Designing an antibody Fv against a putative quinol monooxygenase

A protein surface that mixes charged and oily side chains poses two chemical problems at once. Its charges give up water on binding and need polar partners in return, while its nonpolar patches need a cover of matching shape. Our site, on a putative quinol monooxygenase from Maridesulfovibrio sp., is of this kind: a largely helical stretch, flanked by loops, where acids and arginines lie among methionines, leucines and tyrosines. Every structure and every verdict on binding below comes from computation, and none from experiment.

Target sequence: MTARIKAKSGCVDELRARLEKSVGGCAGQEGLLIYYLHQDKDDPALFMVYGHFSSEASYRMHMDSELLRKTYDDIVGLVESLPEVKFWTMLEKTGV

Starting Fv: VH: EVQLVESGGGLVQPGGSLRLSCAASGFTSRHRGMNWVRQAPGKGLEWVSYINSPWNIIYYADSVKGRFTISRDNAKNSLYLQMNSLRAEDTAVYYCARGGIKYVNGGEYFTIEYWGQGTLVTVSS VL: DIVMTQSPLSLPVTPGEPASISCRSSQSLKTDRGVDLLDWYLQKPGQSPQLLIYLATNRLSGVPDRFSGSGSGTDFTLKISRVEAEDVGVYYCMQFWDLYTFGQGTRLEIK

Backbone model:
């Protein structure tokens, strides 16, 4: 799973702080295997979350969680639109 | 007191369209997953569609993909189902249903807990 | 797709006697934390479904203690220790491991 998130003009620093807190707070969620926050190297207003879930159920539980509801309330006024979410099939992985 | 009230059911010809509505009231939180579940006359329950709130993550049963569209209006506490290209096999009572949180073994789990009274959709010539 | 199979489909019971309803899934419903994503519903005549048992074994508040759920993985059972007239209706299991699937229903009737 990847989620693309674009900050509104003037909201980059606050959005980053809120996203960092949200991602850190997700530690220990059932079936959440990888959950990494990224910022685009060229556009500081563009963020990406890379998520790997053990199942569709674990993704739904994550998105329905009280933490993610709080995340919505914290960021909805700071973003240009709701996150663009895409799902991927992992074909191969190595290392790290 | 929590309530879910469906409306918009009726008689429609095959190939026609209907829009179902569900008004939610008495809930202390607006951030719960919502479902449509249907029951054909004399038959069992069949899940139709799900929408997460507030993120609007959406799923459909294969039998309705491309024909039905779920949506919600959080300001009105309302859930909708736009049904297009209706078929005789879509004849059913349509229930609006809302998730409830359960905490077990340190996890959060979201069941289908609250149900409306249903609205009848009849697709017939 | 996960298939949910209930048995029996029709269950006539003498009042005061036990009842047992089986539900089988085509794959395990158990999460990494060992929780089974399986609920039980009752639809009384002319009513909407109501939740009875959540996550295989947990009775919803207000549900009489004569109702119990058991089982794990792929095999689940709903038991009523002593059936009362108010227990008539159709019982459904539902998986929510991958979207939602209901069993066919078990019609419980007093004979």
């Amino acid at each position: 799973m990847t989620a693309r998130i674009k900050a509104k003009s003037g909201c980059v620093d606050e959005l980053r702080a809120r996203l960092e807190k949200s991602v850190g707070g997700c530690a220990g969620q059932e079936g959440l295997l990888i959950y990494y926050l990224h910022q685009d190297k060229d556009d500081p207003a563009l963020f990406m979350v890379y998520g790997h879930f053990s199942s569709e159920a674990s993704y739904r539980m994550h998105m329905d969680s009280e933490l993610l509801r709080k995340t919505y309330d914290d960021i909805v006024g700071l973003v240009e639109s709701l996150p663009e979410v895409k799902f991927w099939t992992m074909l191969e992985k190595t290392g790290v | 007191e929590v309530q879910l009230v469906e409306s918009g059911g009726g008689l429609v010809q095959p190939g026609g369209s209907l829009r179902l509505s569900c008004a939610a009231s008495g809930f202390t939180s607006r951030h719960r997953g919502m479902n449509w579940v249907r029951q054909a006359p004399g038959k069992g329950l069949e899940w139709v569609s799900y929408i997460n709130s507030p993120w609007n993550i959406i799923y459909y049963a294969d039998s309705v993909k491309g024909r039905f569209t779920i949506s919600r209006d959080n300001a009105k506490n309302s859930l909708y189902l736009q049904m297009n290209s209706l078929r005789a096999e879509d004849t059913a009572v349509y229930y609006c249903a809302r998730g409830g949180i359960k905490y077990v073994n340190g996890g959060e789990y979201f069941t289908i807990e609250y149900w409306g009274q249903g609205t009848l959709v009849t697709v017939s010539s | 797709d996960i298939v949910m199979t209930q048995s029996p489909l029709s269950l006539p019971v003498t009042p005061g006697e036990p009842a047992s309803i089986s539900c089988r899934s085509s794959q395990s419903l158990k999460t990494d934390r060992g929780v089974d994503l399986l609920d039980w519903y009752l639809q009384k005549p002319g009513q909407s479904p109501q939740l009875l048992i959540y996550l295989a074994t947990n009775r919803l508040s207000g549900v009489p203690d004569r109702f119990s759920g058991s089982g794990s993985g792929t095999d689940f059972t709903l038991k009523i220790s002593r059936v009362e007239a108010e227990d008539v209706g159709v019982y459904y299991c539902m998986q929510f491991w991958d979207l939602y699937t209901f069993g066919q229903g078990t019609r419980l009737e007093i004979k």

Binder residues carry H: for the heavy chain or L: for the light, and target residues have no prefix. Numbering runs sequentially along each chain rather than by an antibody scheme. Each mutant is made from, and compared with, the best design so far, called the incumbent.

Following H:P54→T, H:W55→F, H:G100→D and L:W97→D, the complex is predicted to be less stable. The mutant has no reliable docked structure, so only the old contacts can guide us. In CDR-H2, H:P54 rests on Y72, while H:W55 lies against M63, L68, T71, Y72 and P83 and hydrogen bonds to the L68 backbone. L:W97 touches S55, and H:G100 has no steady partner. Shrinking or removing two large rings probably costs buried surface, but the mutations cannot be judged separately.

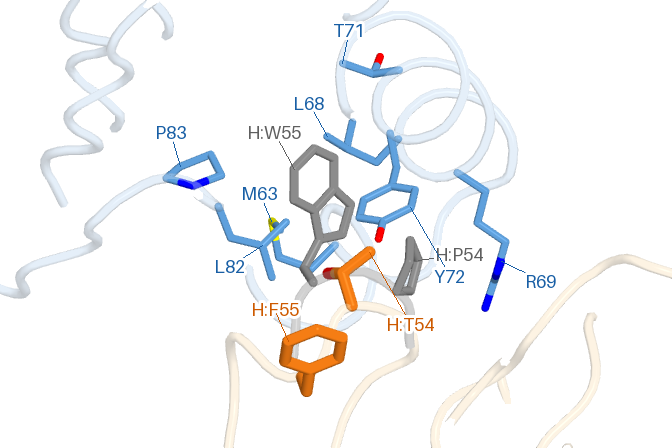
H:W55→F and H:P54→T, overlaid on the incumbent's pose near M63, L68, Y72 and P83, with old side chains gray, new ones orange and target residues blue. These views use one predicted model apiece and draw its polar contacts as dashes; the description keeps to bonds found in a majority of the models.

With H:P54→L and L:R33→Y, predicted affinity is roughly maintained. Leucine keeps the contact with Y72 and reaches R69, though neighboring H:W55 loses its hydrogen bond. In CDR-L1, tyrosine preserves the hydrogen bonds to G28 and E30 but cannot form arginine's salt bridge with E30. That bridge appears dispensable, unless the other mutation offsets its loss. The starting design remains the incumbent.

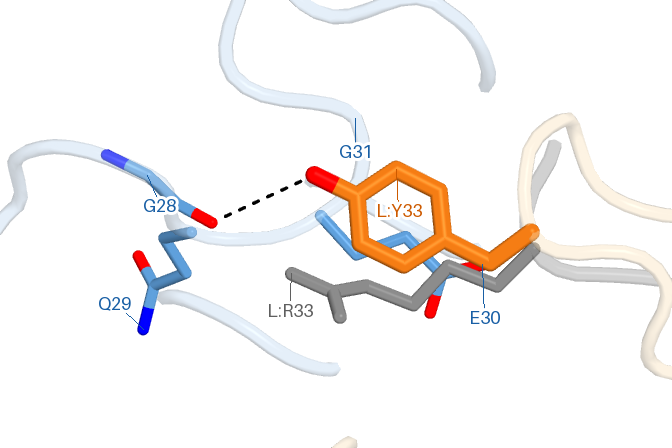
L:R33→Y beside the target loop from G28 to G31.

The sequence containing H:F110→Y and L:W97→F is expected to bind about as tightly as the incumbent. In CDR-H3, tyrosine retains the packing on M61, D64 and S65 and adds a hydrogen bond to the D64 backbone. L:F97 still meets S55 and gains a backbone hydrogen bond with A57. Meanwhile H:I101 and H:E108 lose packing, and the L:R33 salt bridge opens. Gains and losses may cancel, and neither mutation is kept.

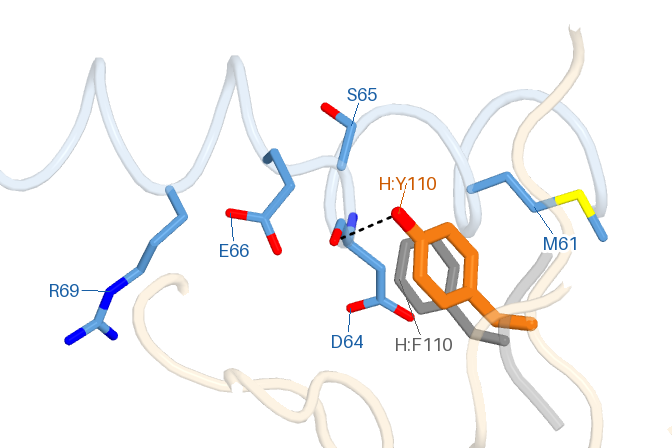
H:F110→Y near M61, D64 and S65.

H:P54→T and H:W55→F, applied as a pair, yield a much looser binder in the prediction. No dependable pose emerges, so these CDR-H2 mutations are damaging even without their earlier companions. Phenylalanine covers less surface than tryptophan and lacks its ring NH, while threonine removes proline's constraint on the loop. Since the mutant with leucine at H:54 held its ground, the tryptophan is the likelier loss.

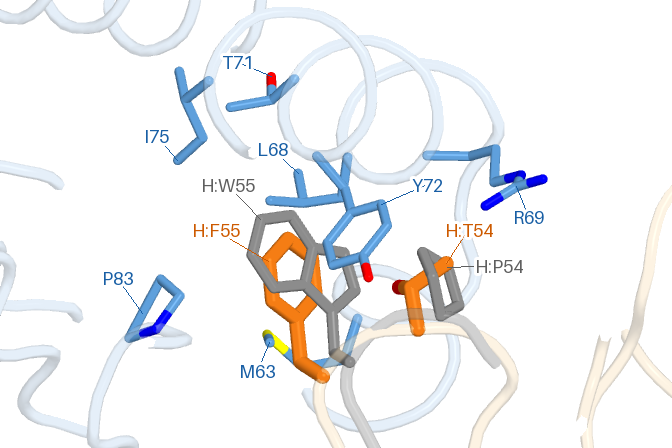
H:W55→F and H:P54→T near M63, L68, T71 and Y72.

Following H:H31→Y and L:R33→K, the modelled complex is more stable. In CDR-H1, histidine touched R69 and hydrogen bonded to D73 and, through the backbone, to R69. Tyrosine gives up the backbone bond but keeps the bond to D73 and spreads across R69, Y72 and D73. Lysine merely packs on E30, without arginine's salt bridge or hydrogen bonds. The wider cover from tyrosine is a plausible source of the gain, though it is not tested alone. This mutant becomes the incumbent.

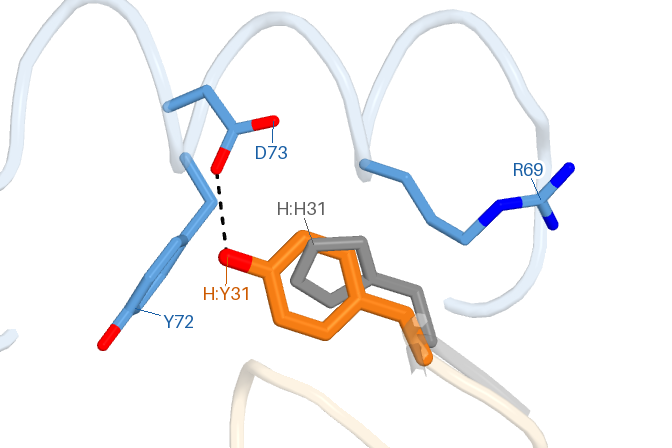
H:H31→Y beside R69, Y72 and D73.

With H:I101→R and L:K33→F, computed affinity falls sharply, and the Fv cannot be placed with confidence. H:I101 only grazed R69, so an arginine there could bring two positive charges together. Phenylalanine, for its part, offers nothing polar to E30, where lysine packed. Tyrosine was tolerated at L:33, so a ring alone is a poor explanation. Both mutations are dropped.

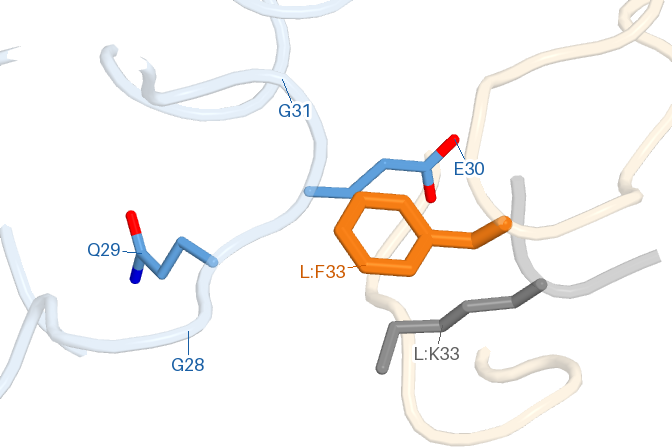
L:K33→F beside G28, Q29, E30 and G31.

The sequence containing H:P54→Y and H:W55→N is predicted to bind far more loosely, and its pose is unresolved. In the incumbent, H:P54 lies on R69 and Y72, and the contacts of H:W55 extend to I75 and L82. Small, polar asparagine is ill suited to this largely nonpolar patch, and a ring placed one position earlier does not appear to stand in for tryptophan.

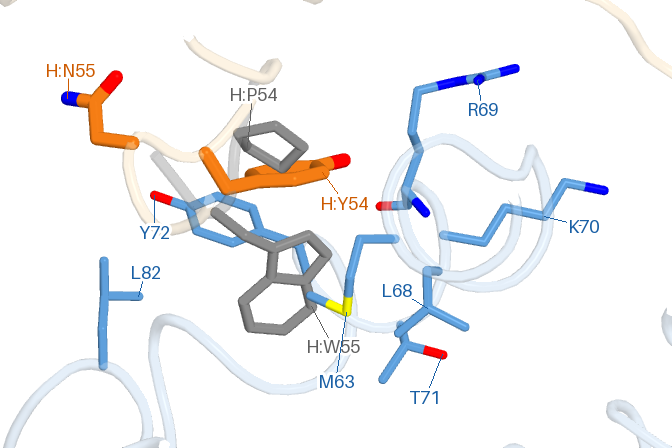
H:W55→N and H:P54→Y, overlaid on the incumbent's pose near M63, L68, R69 and Y72.

H:N52→K, H:W55→L, L:T31→R and L:D32→K together yield a much weaker predicted binder, with no trustworthy pose. H:N52 hydrogen bonded to D64 and the M63 backbone, and both light-chain residues hydrogen bonded to E30. Positive charges near these acids look attractive on paper, but long side chains may not reproduce short, well-aimed bonds. The simultaneous loss of H:W55 could also account for the result, so we learn little about the charges.

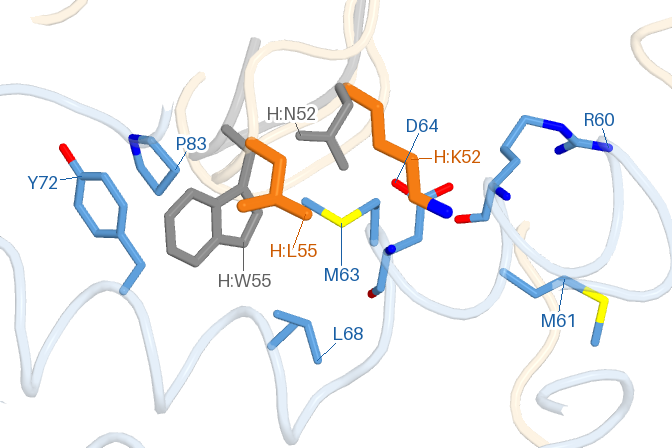
H:W55→L and H:N52→K, overlaid on the incumbent's pose near M63, D64, L68 and Y72.

Following H:Y50→R and H:Y59→I, the complex is computed to be about equally stable. Arginine replaces tyrosine's hydrogen bond to D64 with a salt bridge, but also sits close to the like charge of R60. Isoleucine loses the packing on R60 and the hydrogen bond to E56, which it now only brushes. CDR-L3 gains backbone bonds while H:Y31 lets go of Y72 and D73. The exchange looks even, and the incumbent stays.

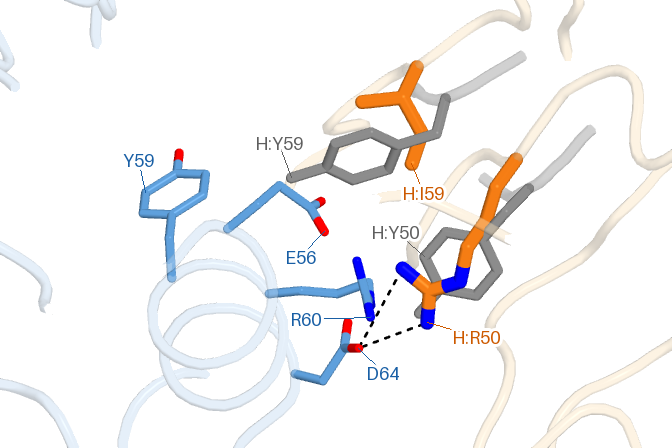
H:Y50→R and H:Y59→I near E56, R60 and D64.

Predicted affinity decreases with H:E108→Q and L:T31→I. Neutralizing H:E108 removes a like charge beside E66, but the glutamate also packed on S65 and hydrogen bonded to the E66 backbone, and glutamine holds neither contact firmly. Isoleucine still touches E30 but lacks a hydroxyl to bond with it. These lost hydrogen bonds probably outweigh any relief from repulsion.

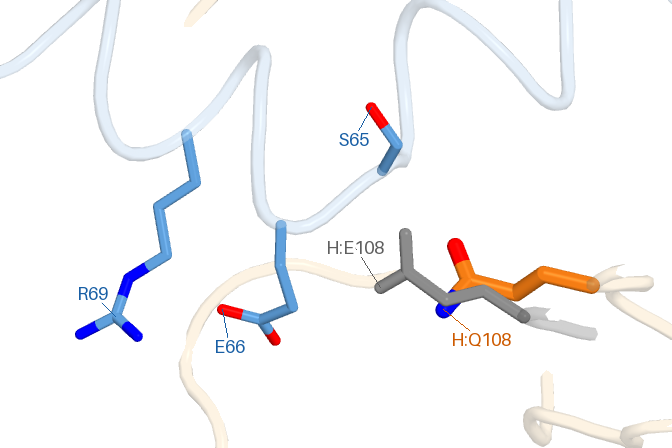
H:E108→Q near S65, E66 and R69.

The sequence containing H:Y31→W and H:S53→R is expected to bind more loosely. Tryptophan covers R69 and Y72 but loses D73, the partner of the tyrosine hydroxyl. Serine scarcely reached R69, and its replacement finds no steady contact. H:W55 also loses its hydrogen bond and its contact with L82, suggesting that the added bulk disturbs the adjacent packing.

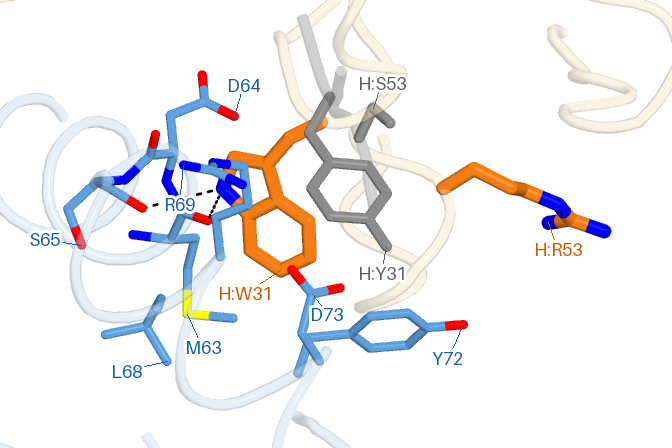
H:Y31→W and H:S53→R near L68, R69, Y72 and D73.

L:K33→L and L:F96→L yield a looser binder in the model. Leucine at L:33 hardly reaches E30, and leucine at L:96 loses the backbone hydrogen bond to R60. The hold on E30 weakens more widely, as H:Y109 loses its hydrogen bond and L:T31 its packing. The replaced side chains may help position their neighbors, and the incumbent keeps both.

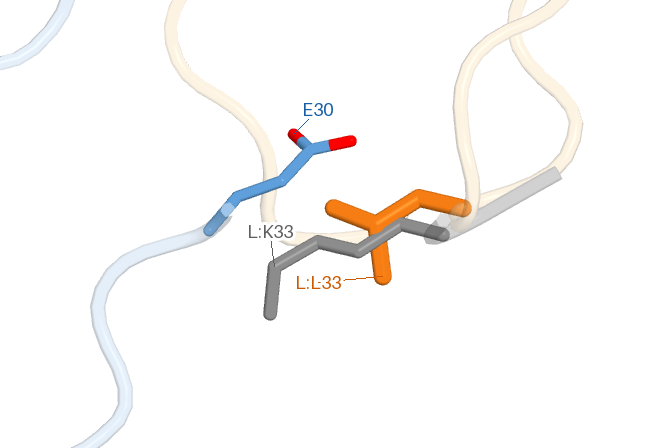
L:K33→L beside E30.

Following H:Y31→D, H:G107→Q, L:F96→W and L:L99→S, the predicted complex is more stable. Aspartate trades tyrosine's broad contact for a salt bridge and a backbone hydrogen bond with R69. Glutamine bonds to the backbone of G28 and E30, where glycine had no steady contact. L:W96 keeps the backbone bond to R60 and adds packing on A57 and M61. L:S99 forms a backbone bond to E56, whereas leucine only skimmed R60. Each mutation adds something, so the credit is shared, and all pass into the new incumbent.

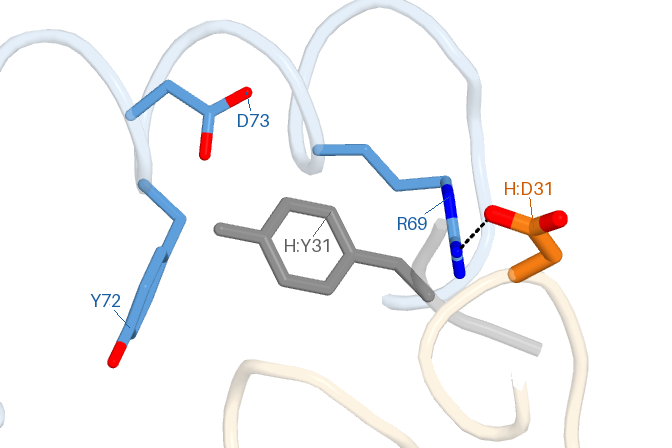
H:Y31→D near R69, Y72 and D73.

With H:G33→A and L:N58→Y, computed affinity increases. Glycine made a backbone hydrogen bond to D64, which alanine only just touches, and neither residue at L:58 in CDR-L2 contacts the target steadily. The contacts do not explain the gain. Alanine might stiffen CDR-H1, but that is conjecture. Both mutations are carried forward.

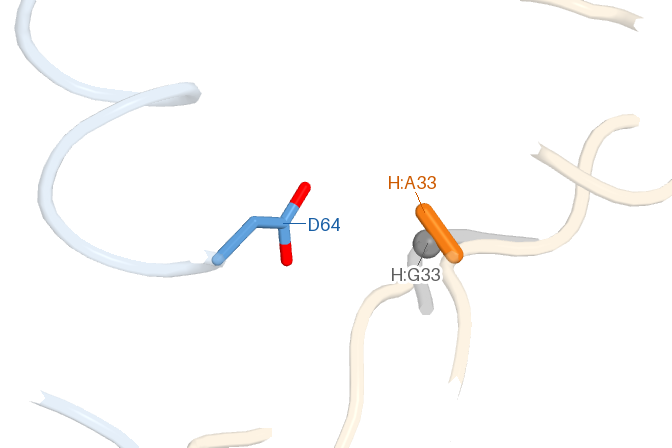
H:G33→A beside D64.

The sequence containing H:D31→L and H:Y109→D is predicted to bind much more loosely. Leucine loses the backbone bond to R69 and makes only glancing contact. H:Y109 hydrogen bonded to E30 and packed on E30 and M61, whereas aspartate has no steady contact, plausibly because it is too short and is repelled by E30. The salt bridge between H:R32 and E66 disappears as well, as does the bond from H:Q107 to G28.

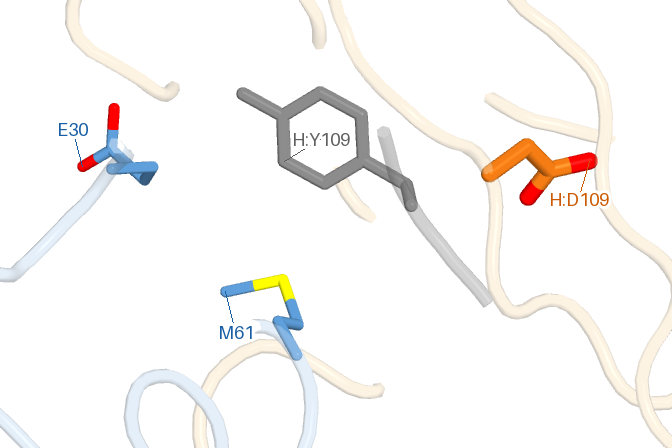
H:Y109→D near E30 and M61.

L:D36→N and L:D98→E yield a binder predicted to be on a par with the incumbent. Position L:36 makes no steady contact in either form. L:D98 sat near the like charge of E56, and the longer glutamate packs against it while remaining negative. Little changes chemically, and neither mutation is adopted.

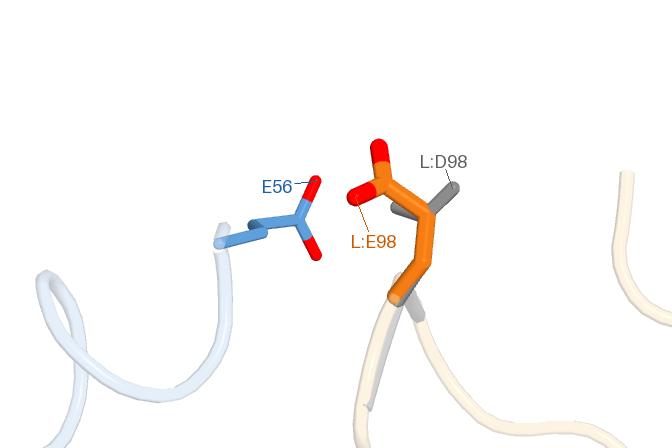
L:D98→E beside E56.

Following H:R32→Q, H:Y59→F, H:Y109→K and L:Y100→S, the modelled complex is less stable. Glutamine forfeits the salt bridge to E66, and serine gives up the ring's packing on R60. There are gains too: H:F59 adds contacts with the target's Y59 and F87, and H:K109 forms a salt bridge with E30 while still touching M61. The losses appear to dominate, though no single mutation can be blamed.

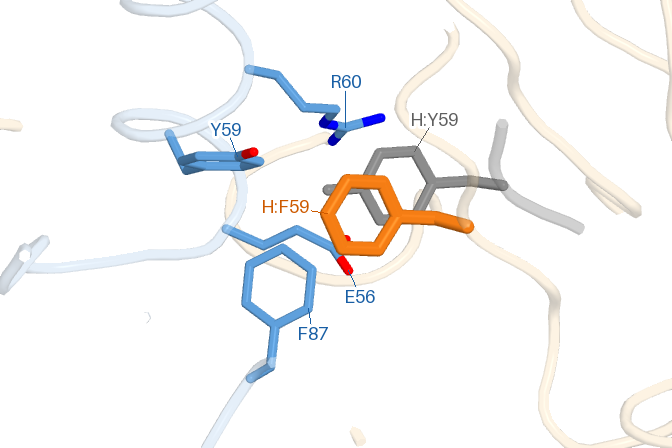
H:Y59→F near the target's E56, Y59, R60 and F87.

The best design overall is therefore the incumbent established by H:G33→A and L:N58→Y. It also differs from the start by H:H31→D, H:G107→Q, L:R33→K, L:F96→W and L:L99→S. It is predicted to bind far better than the starting Fv, and its interface is modelled with confidence.

Final Fv: VH: EVQLVESGGGLVQPGGSLRLSCAASGFTSRDRAMNWVRQAPGKGLEWVSYINSPWNIIYYADSVKGRFTISRDNAKNSLYLQMNSLRAEDTAVYYCARGGIKYVNGQEYFTIEYWGQGTLVTVSS VL: DIVMTQSPLSLPVTPGEPASISCRSSQSLKTDKGVDLLDWYLQKPGQSPQLLIYLATYRLSGVPDRFSGSGSGTDFTLKISRVEAEDVGVYYCMQWWDSYTFGQGTRLEIK

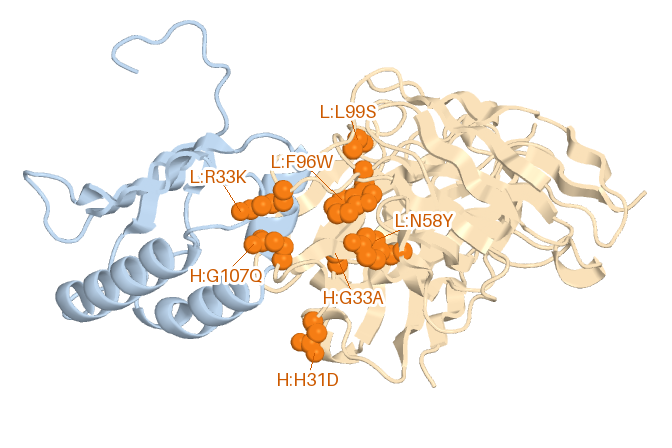
The whole final complex, with the target pale blue, the binder pale orange and side chains that differ from the start as orange spheres.

What does this target want from a binder? The predictions most consistently favor tryptophan at H:55, covering the patch formed by M63, L68, T71, Y72, I75, L82 and P83. Every mutant that replaces it loses a reliable pose, although each carries other mutations too. They also favor aromatic rings at H:109, H:110 and L:96 around M61, and at L:100 against R60.

Around that packing, the predictions favor well-placed polar partners. H:Y50 and H:N52 bond to D64, while H:Y109, L:T31, H:Q107 and L:K33 hold the loop around E30. H:R32 pairs with E66, H:E108 bonds to its backbone, and H:R30 pairs with D73. At H:31, aspartate or tyrosine, able to engage R69 or D73 through a polar group, appears preferable to leucine or tryptophan.

The changes to avoid, as inferred from mutations made in combination, are shrinking H:W55, putting an acid at H:109, stripping polar groups from the residues facing E30, and placing arginine at H:53 or H:101 near R69. A new salt bridge alone is no assurance of a better prediction, so weigh it against the packing and hydrogen bonds it displaces.